The target was a bacterial VRR-NUC domain protein: MRHGPEIRERVIEAHLVMRVRAAGGVAYKFTSPARRSVPDRIVIFPRRIVFVEVKRPGGTLTLAQAREHERLRALGCDVRMIDSRVAIDRFIAEIKS

The starting antibody Fv had a heavy chain (HC) and a light chain (LC), each numbered sequentially: VH: QVQLQESGPGLVKPSETLSLTCTVSGFSEDFLSSHWVRQAPGKGLEWLGVITLDGRTNYNTPFTSRLTISVDTSKNQFSLKLSSVTAADTAVYYCARQDVNYNYHWGQGTLVTVSS VL: EIVLTQSPDFQSVTPKEKVTITCRASQSVGNQLHWYQQKPDQSPKLLIKHAYDLASGIPSRFSGSGSGTDFTLTINSLEAEDAATYYCQQGYKNRWTFGQGTKLEIK

Structure prediction before any mutation:
């Protein structure tokens, strides 16, 4: 009897990139030279920009990440944390609707 | 697993100070803010104020002259004092804490009655 | 102060039907709008955070949408256990306000 494989953050992130691309968007890796805690990806669709932080299932934000997300949201940005393939599928369905 | 528990007197006389404590168990230091909310019988939710991890407070405008929120980090507690109470302050009082994932953890609430 | 106005105040709905509850903010709150469910004699329970994000353990029949000033909570295929009062709450700049609540009853 094998335990199922532990789902790593990279697996979730790869699924996000694939699903975004299949839905007609792009999911660029996002970095800021001066800020380490920015979200992992900037997801772009026509007329829509969403910052996405990817975590493994049950993963948590660091305090630094949570504060940076709060700062971005206060500027009006759509910022999300996604930690499962199911959450990705819901996100894509929301974008298409 | 985070648990919050309100404690304090259930009955307070008019003009006196309502004092409540929220004891938090199961929390790490990874939280953003701690809040007090109340709900008068049959009414909606009313935010009273917040204390953030860095000790800054922000109070709902009607309460700025009467409300103090404080922390005791050694006991993992945060507290509410509301001075000069009237019957209008009768409500269920909830404490709540926001963690870094923006989940909100609520106490079960405690009824405080203001009556002579 | 940011005022949240919910609509409707009350709704009686047949099981399995779709329910839509709206929340309008008096000024933009970005996506810092959250939805709660409260049953009698219970604490508020977080349903949706940041307009879209389904909270842990919440059934997928709940969803949220909107940004800025206009927000919607949707319950697809209402269940009997969904009878409750629903509140929107904004948290812009660490100041909370709640909508007045929407009471949802089952026919």
């Amino acid at each position: 009897m094998r335990h199922g494989p532990e789902i790593r953050e990279r697996v979730i992130e790869a699924h996000l990139v694939m699903r975004v691309r299949a839905a007609g968007g792009v999911a660029y890796k996002f970095t800021s030279p001066a800020r380490r805690s920015v979200p992992d990806r900037i997801v772009i669709f026509p007329r829509r920009i969403v910052f996405v932080e990817v975590k493994r299932p049950g993963g948590t934000l660091t305090l630094a990440q949570a504060r940076e997300h709060e700062r971005l949201r206060a500027l009006g940005c759509d910022v999300r944390m996604i930690d499962s393939r199911v959450a990705i599928d819901r996100f894509i369905a929301e974008i298409k609707s | 697993q985070v648990q919050l528990q309100e404690s304090g007197p259930g009955l307070v006389k008019p003009s006196e100070t309502l004092s409540l404590t929220c004891t938090v168990s199961g929390f790490s230091e990874d939280f953003l803010s701690s809040h007090w909310v109340r709900q008068a019988p049959g009414k909606g939710l009313e935010w009273l104020g917040v204390i953030t991890l860095d000790g800054r407070t922000n109070y709902n405008t009607p309460f700025t002259s009467r409300l103090t929120i404080s922390v005791d980090t050694s006991k993992n507690q945060f507290s509410l004092k509301l001075s000069s109470v009237t019957a209008a302050d009768t409500a269920v009082y909830y404490c709540a804490r926001q963690d870094v994932n923006y989940n909100y953890h609520w106490g079960q609430g405690t009824l405080v009655t203001v009556s002579s | 102060e940011i005022v949240l106005t919910q609509s409707p105040d009350f709704q009686s709905v047949t099981p399995k039907e779709k329910v839509t509850i709206t929340c309008r903010a008096s000024q933009s709150v970005g996506n810092q709008l959250h939805w709660y469910q409260q049953k009698p004699d219970q604490s508020p329970k977080l349903l949706i955070k940041h307009a879209y994000d389904l909270a842990s353990g919440i059934p997928s029949r709940f969803s949220g949408s909107g940004s800025g000033t206009d927000f919607t909570l949707t319950i697809n295929s209402l269940e009997a256990e969904d009878a409750a009062t629903y509140y929107c709450q904004q948290g812009y700049k660490n100041r909370w306000t709640f909508g007045q609540g929407t009471k949802l009853e089952i026919k």

All structures and effects on binding were computed, and none was tested by experiment.

## Step 1: HC 100 and 101, LC 53

Consider HC Val100Pro/HC Asn101Phe/LC Asp53Leu, made in a starting design that could not be placed reliably on the target. The mutations were predicted to hurt binding. The variant's placement was also uncertain, so no contacts explained the result. The starting design remained the template for further mutation.

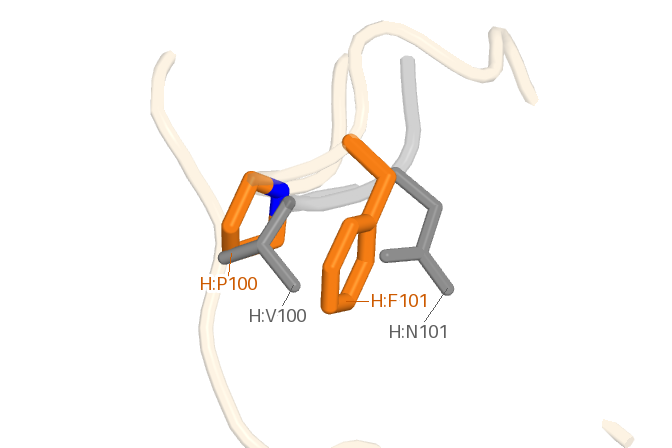
HC Val100Pro/Asn101Phe is shown with the old binder laid onto the new pose, old side chains gray and new ones orange, and no target residue (blue in other close-ups) near enough to draw. The close-ups each come from a single predicted structure, whose polar contacts are dashed; the description keeps to bonds found in a majority of the models.

## Step 2: HC 104, LC 30 and 92

HC Tyr104Met/LC Gly30Ile/LC Tyr92Phe likewise replaced residues with no assignable contacts. The predicted effect on binding was strongly favorable, and the variant became the template. A defined pose emerged, with LC Ile30 against target Asp78 and LC Phe92 on target Gly76, while HC Met104 had no consistent partner. The more hydrophobic LC surface may have seated the binder, although no mutation could be credited alone.

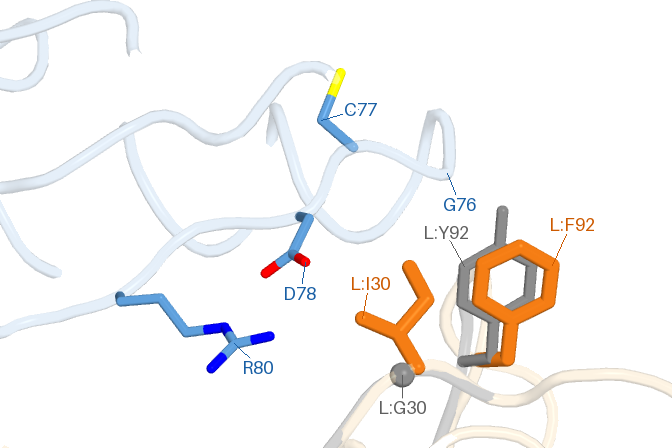
LC Gly30Ile/Tyr92Phe is shown beside target Gly76, Cys77, Asp78 and Arg80, with the old binder laid onto the new pose.

## Step 3: HC 54

HC Asp54Leu replaced a CDR-H2 residue that grazed target Arg67. Against the template, the variant roughly tied on predicted affinity and was not kept. HC Leu54 rested on target Arg71 and HC Thr52 on target Glu70, but HC Val100 left target Leu63. The gains and the loss may have canceled.

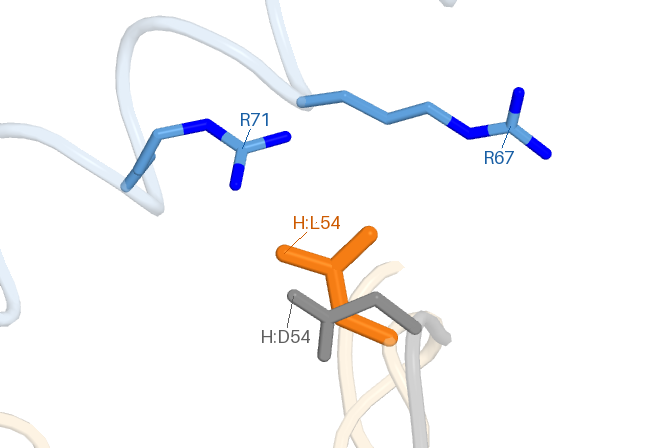
HC Asp54Leu is shown with target Arg67 and Arg71.

## Step 4: LC 93

The binder was changed by LC Lys93Ile, where the CDR-L3 lysine lay against target Leu75 and Gly76. No net effect on modeled binding followed, and the template stood. The isoleucine met target Ala74 instead, and LC Asn94 gained a hydrogen bond to target Glu70. The lysine's charge therefore seemed dispensable.

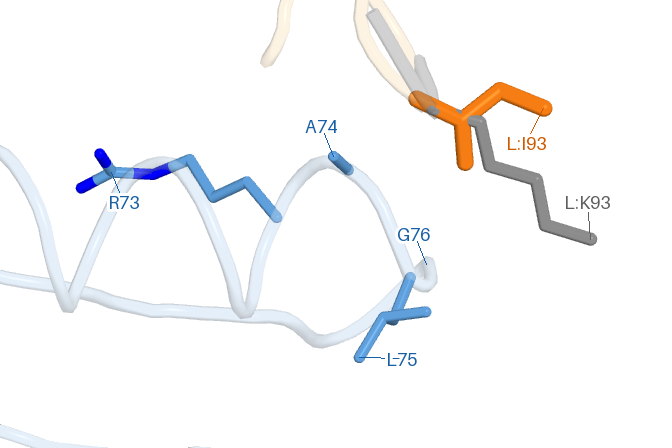
LC Lys93Ile is shown with target Arg73, Ala74, Leu75 and Gly76.

## Step 5: HC 32

Take HC Leu32Val, which shortened a CDR-H1 side chain resting on target Ala66 and Arg67. It left predicted binding about the same and was not adopted. The valine touched target Glu70, while HC Tyr102 lost its contacts with target Leu61 and Arg73, including a hydrogen bond. Why these losses cost so little was unclear.

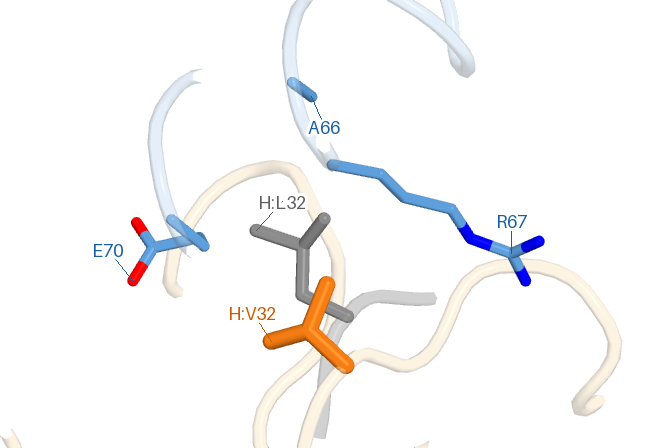
HC Leu32Val is shown with target Ala66, Arg67 and Glu70.

## Step 6: HC 29, LC 52

HC Glu29Asp/LC Tyr52Lys replaced a glutamate with no lasting target contact and a CDR-L2 tyrosine lying against target Arg90. The computed effect on binding was detrimental, and the pair was dropped. LC Lys52 only brushed target Glu94, LC Asp53 lost its salt bridge to target Arg90, and HC Tyr102 left target Leu61. Exchanging an aromatic ring for a positive charge beside an arginine was a plausible cause, though not isolated.

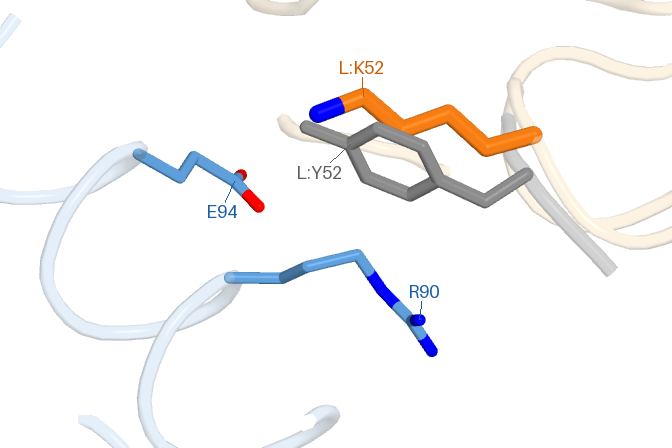
LC Tyr52Lys is shown with target Arg90 and Glu94.

## Step 7: HC 32, LC 93 and 96

In HC Leu32Val/LC Lys93Met/LC Trp96Tyr, the old leucine touched target Ala66 and Arg67, the lysine touched target Leu75 and Gly76, and the tryptophan had no regular partner. Against the template, the variant came out about level on predicted affinity and was set aside. HC Val32 kept target Ala66, LC Met93 spanned target Ala74 to Gly76, and LC Tyr96 stayed unengaged. Similar side chains apparently preserved enough packing.

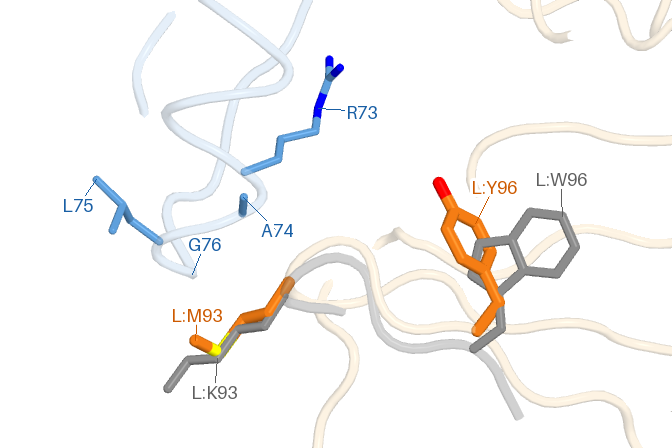
LC Lys93Met/Trp96Tyr is shown with target Arg73, Ala74, Leu75 and Gly76.

## Step 8: LC 92

The binder was changed by LC Phe92Asn, removing the ring that covered target Gly76. Predicted binding was impaired, so phenylalanine stayed. The asparagine scarcely reached target Arg73, LC Asn31 left target Arg80, and LC Tyr52 and Asp53 parted from target Arg90. New hydrogen bonds from HC Asn101 and Tyr102 to the target backbone did not compensate, nor did LC Ile30 reaching target Gly76. Glycine leaves the backbone exposed, and a flat ring probably covered it better than a small amide.

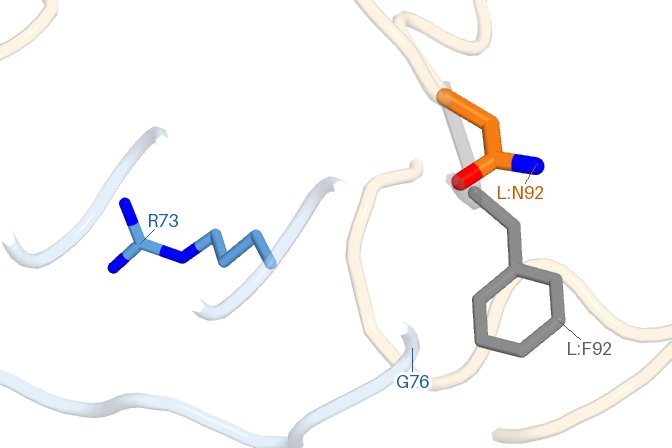
LC Phe92Asn is shown with target Arg73 and Gly76.

## Step 9: HC 57, LC 30

Consider HC Thr57Ile/LC Ile30Leu, where the threonine had no stable target contact and the old isoleucine touched target Asp78. The pair was predicted to help binding and entered the template. LC Leu30 kept the same partner, HC Ile57 found none, and LC Asp53 lost its salt bridge to target Arg90. These contacts did not explain the gain.

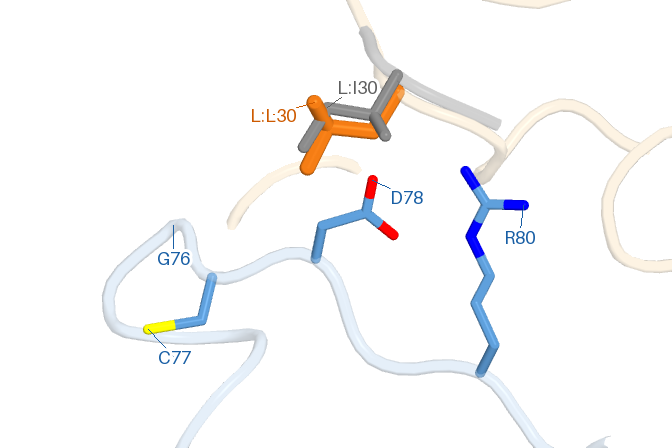
LC Ile30Leu is shown with target Gly76, Cys77, Asp78 and Arg80.

## Step 10: HC 102, LC 92

HC Tyr102Asp/LC Phe92Thr replaced two aromatic residues. The CDR-H3 tyrosine lay against target Leu61, Glu70 and Arg73, hydrogen bonding to the charged pair, and the phenylalanine covered target Gly76. The predicted effect on binding was severely detrimental, and the template was retained. The variant had no reliable pose. Lost ring packing and a new negative charge near target Glu70 could both have contributed.

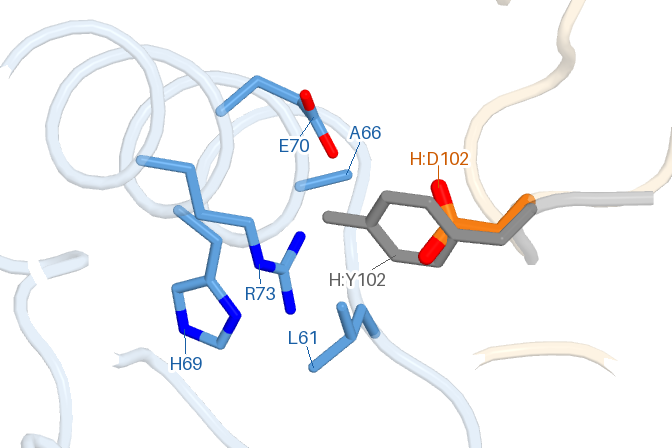
HC Tyr102Asp is shown with target Leu61, Ala66, His69, Glu70 and Arg73.

## Step 11: HC 30 and 54, LC 52

Before HC Asp30Ile/HC Asp54Glu/LC Tyr52Asn, HC Asp30 grazed target Leu63, HC Asp54 had no persistent contact, and LC Tyr52 leaned on target Arg90. Against the template, the variant lost on predicted affinity and was discarded. HC Ile30 and Leu53 took over target Leu63 from HC Val100, and HC Glu54 brushed target Arg67. LC Asn52 offered target Arg90 a backbone hydrogen bond in place of packing. As in step 6, losing the tyrosine ring was a possible but unproven cause.

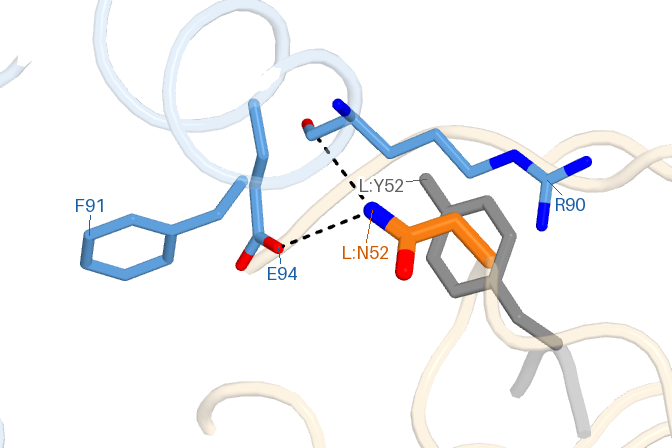
LC Tyr52Asn is shown with target Arg90, Phe91 and Glu94.

## Step 12: HC 100 and 101, LC 93

The binder was changed by HC Val100Ile/HC Asn101Ser/LC Lys93Tyr. The valine had rested on target Leu63 and Ala66, the asparagine had skimmed target Thr60 and Leu61, and the lysine had touched target Gly76. A large impairment of modeled binding followed, and the template stood. HC Ile100 kept the same partners, HC Ser101 skimmed only target Thr60, and LC Tyr93 added target Leu75. Such modest shifts left the large loss unexplained.

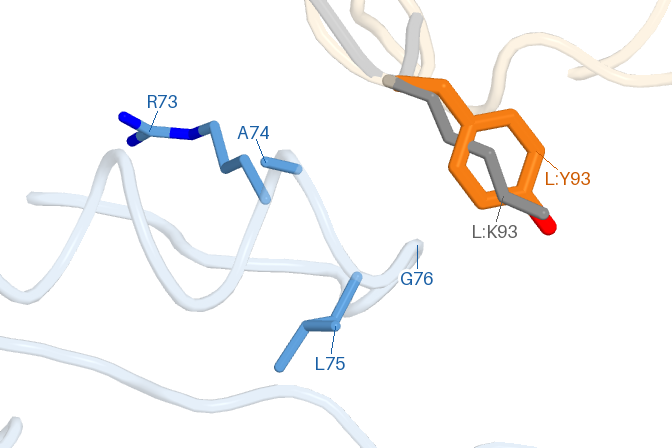
LC Lys93Tyr is shown with target Arg73, Ala74, Leu75 and Gly76.

## Step 13: HC 54

Take HC Asp54Leu again, now in a template where the aspartate made no consistent target contact. It was predicted to help binding and was carried forward. The leucine lay across target Arg67, Glu70 and Arg71, and both its backbone and HC Thr52 hydrogen bonded to target Glu70. HC Leu53 gained target Leu63, while HC Leu32 and Val100 lost packing.

Leucine probably suited the aliphatic stems of these charged helix residues, and removing a carboxylate may have eased the approach to target Glu70. The tie in step 3 suggested that the benefit depended on the mutations from step 9.

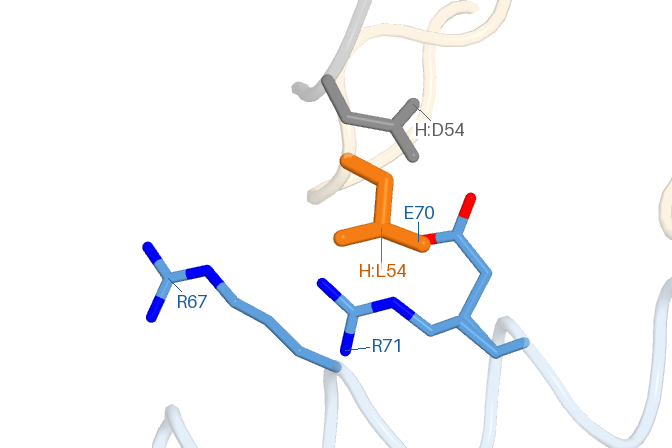
HC Asp54Leu is shown with target Arg67, Glu70 and Arg71.

## Step 14: HC 32 and 102, LC 93

HC Leu32Asp/HC Tyr102Trp/LC Lys93Gly replaced a leucine grazing target Ala66, a tyrosine touching target Leu61 and hydrogen bonded to target Arg73, and a lysine against target Ala74 and Gly76. The computed effect on binding was highly detrimental, and the variant was rejected. No dependable pose remained. The new charge, the bulkier ring or the flexible glycine could each have been responsible.

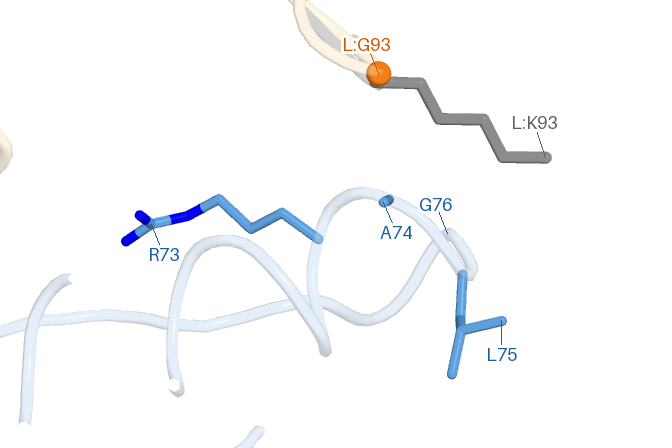
LC Lys93Gly is shown with target Arg73, Ala74, Leu75 and Gly76, with the variant laid onto the earlier design's pose.

## Step 15: HC 104, LC 94

HC Met104Ser/LC Asn94Ser replaced a methionine with no regular target partner and an asparagine that just reached target Glu70. Against the template, the variant lost heavily on predicted affinity and was not kept. LC Ser94 formed a hydrogen bond to target Glu70, while HC Thr52, Leu53 and Leu54 lost theirs. The serine may have drawn the glutamate away from CDR-H2, or the methionine may have supported the loops from within.

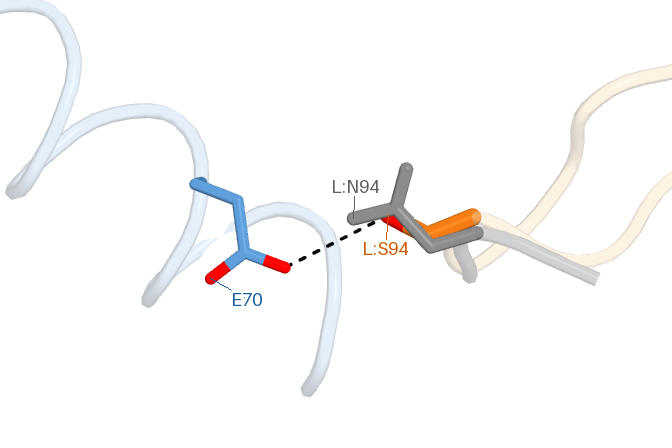
LC Asn94Ser is shown with target Glu70.

## What the predictions favored

The best design came from step 13 and far surpassed the start in predicted binding. It carried HC Asp54Leu/Thr57Ile/Tyr104Met and LC Gly30Leu/Tyr92Phe.

Its sequence was: VH: QVQLQESGPGLVKPSETLSLTCTVSGFSEDFLSSHWVRQAPGKGLEWLGVITLLGRINYNTPFTSRLTISVDTSKNQFSLKLSSVTAADTAVYYCARQDVNYNMHWGQGTLVTVSS VL: EIVLTQSPDFQSVTPKEKVTITCRASQSVLNQLHWYQQKPDQSPKLLIKHAYDLASGIPSRFSGSGSGTDFTLTINSLEAEDAATYYCQQGFKNRWTFGQGTKLEIK

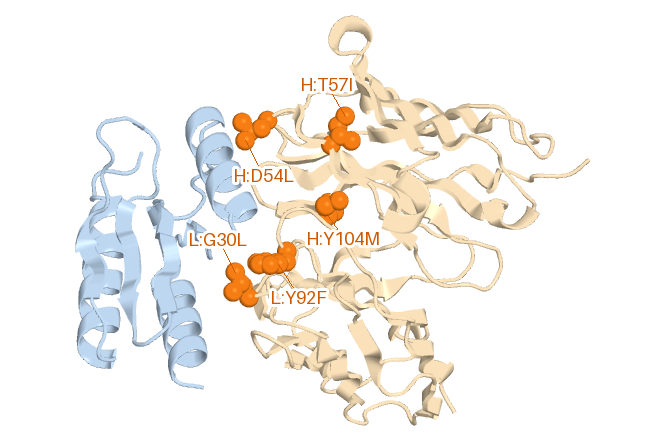
The final complex is shown with the target pale blue, the binder pale orange and the side chains that differ from the start as orange spheres.

The predictions favored nonpolar and aromatic side chains at several key positions, despite the target's many charges. On the target helix from Leu63 to Arg71, they favored leucine at HC 54 beside HC Leu53, with both backbones and HC Thr52 hydrogen bonding to target Glu70. They also favored phenylalanine at LC 92 over target Gly76. Single mutations supported the choices at HC 54 and LC 92.

Combined mutations pointed less firmly to leucine at LC 30 against target Asp78, tyrosine at HC 102 against target Leu61 and Arg73, and tyrosine at LC 52 among target Arg80, Arg90 and Glu94. HC Ile57 and Met104 accompanied gains without lasting target contacts. HC 32 tolerated valine, and LC 93 tolerated isoleucine or methionine.

The predictions argued against trading the interface rings for polar or charged side chains, and against disturbing the CDR-H2 hydrogen bonds to target Glu70. Variants that did so lost predicted affinity even when they formed new hydrogen bonds.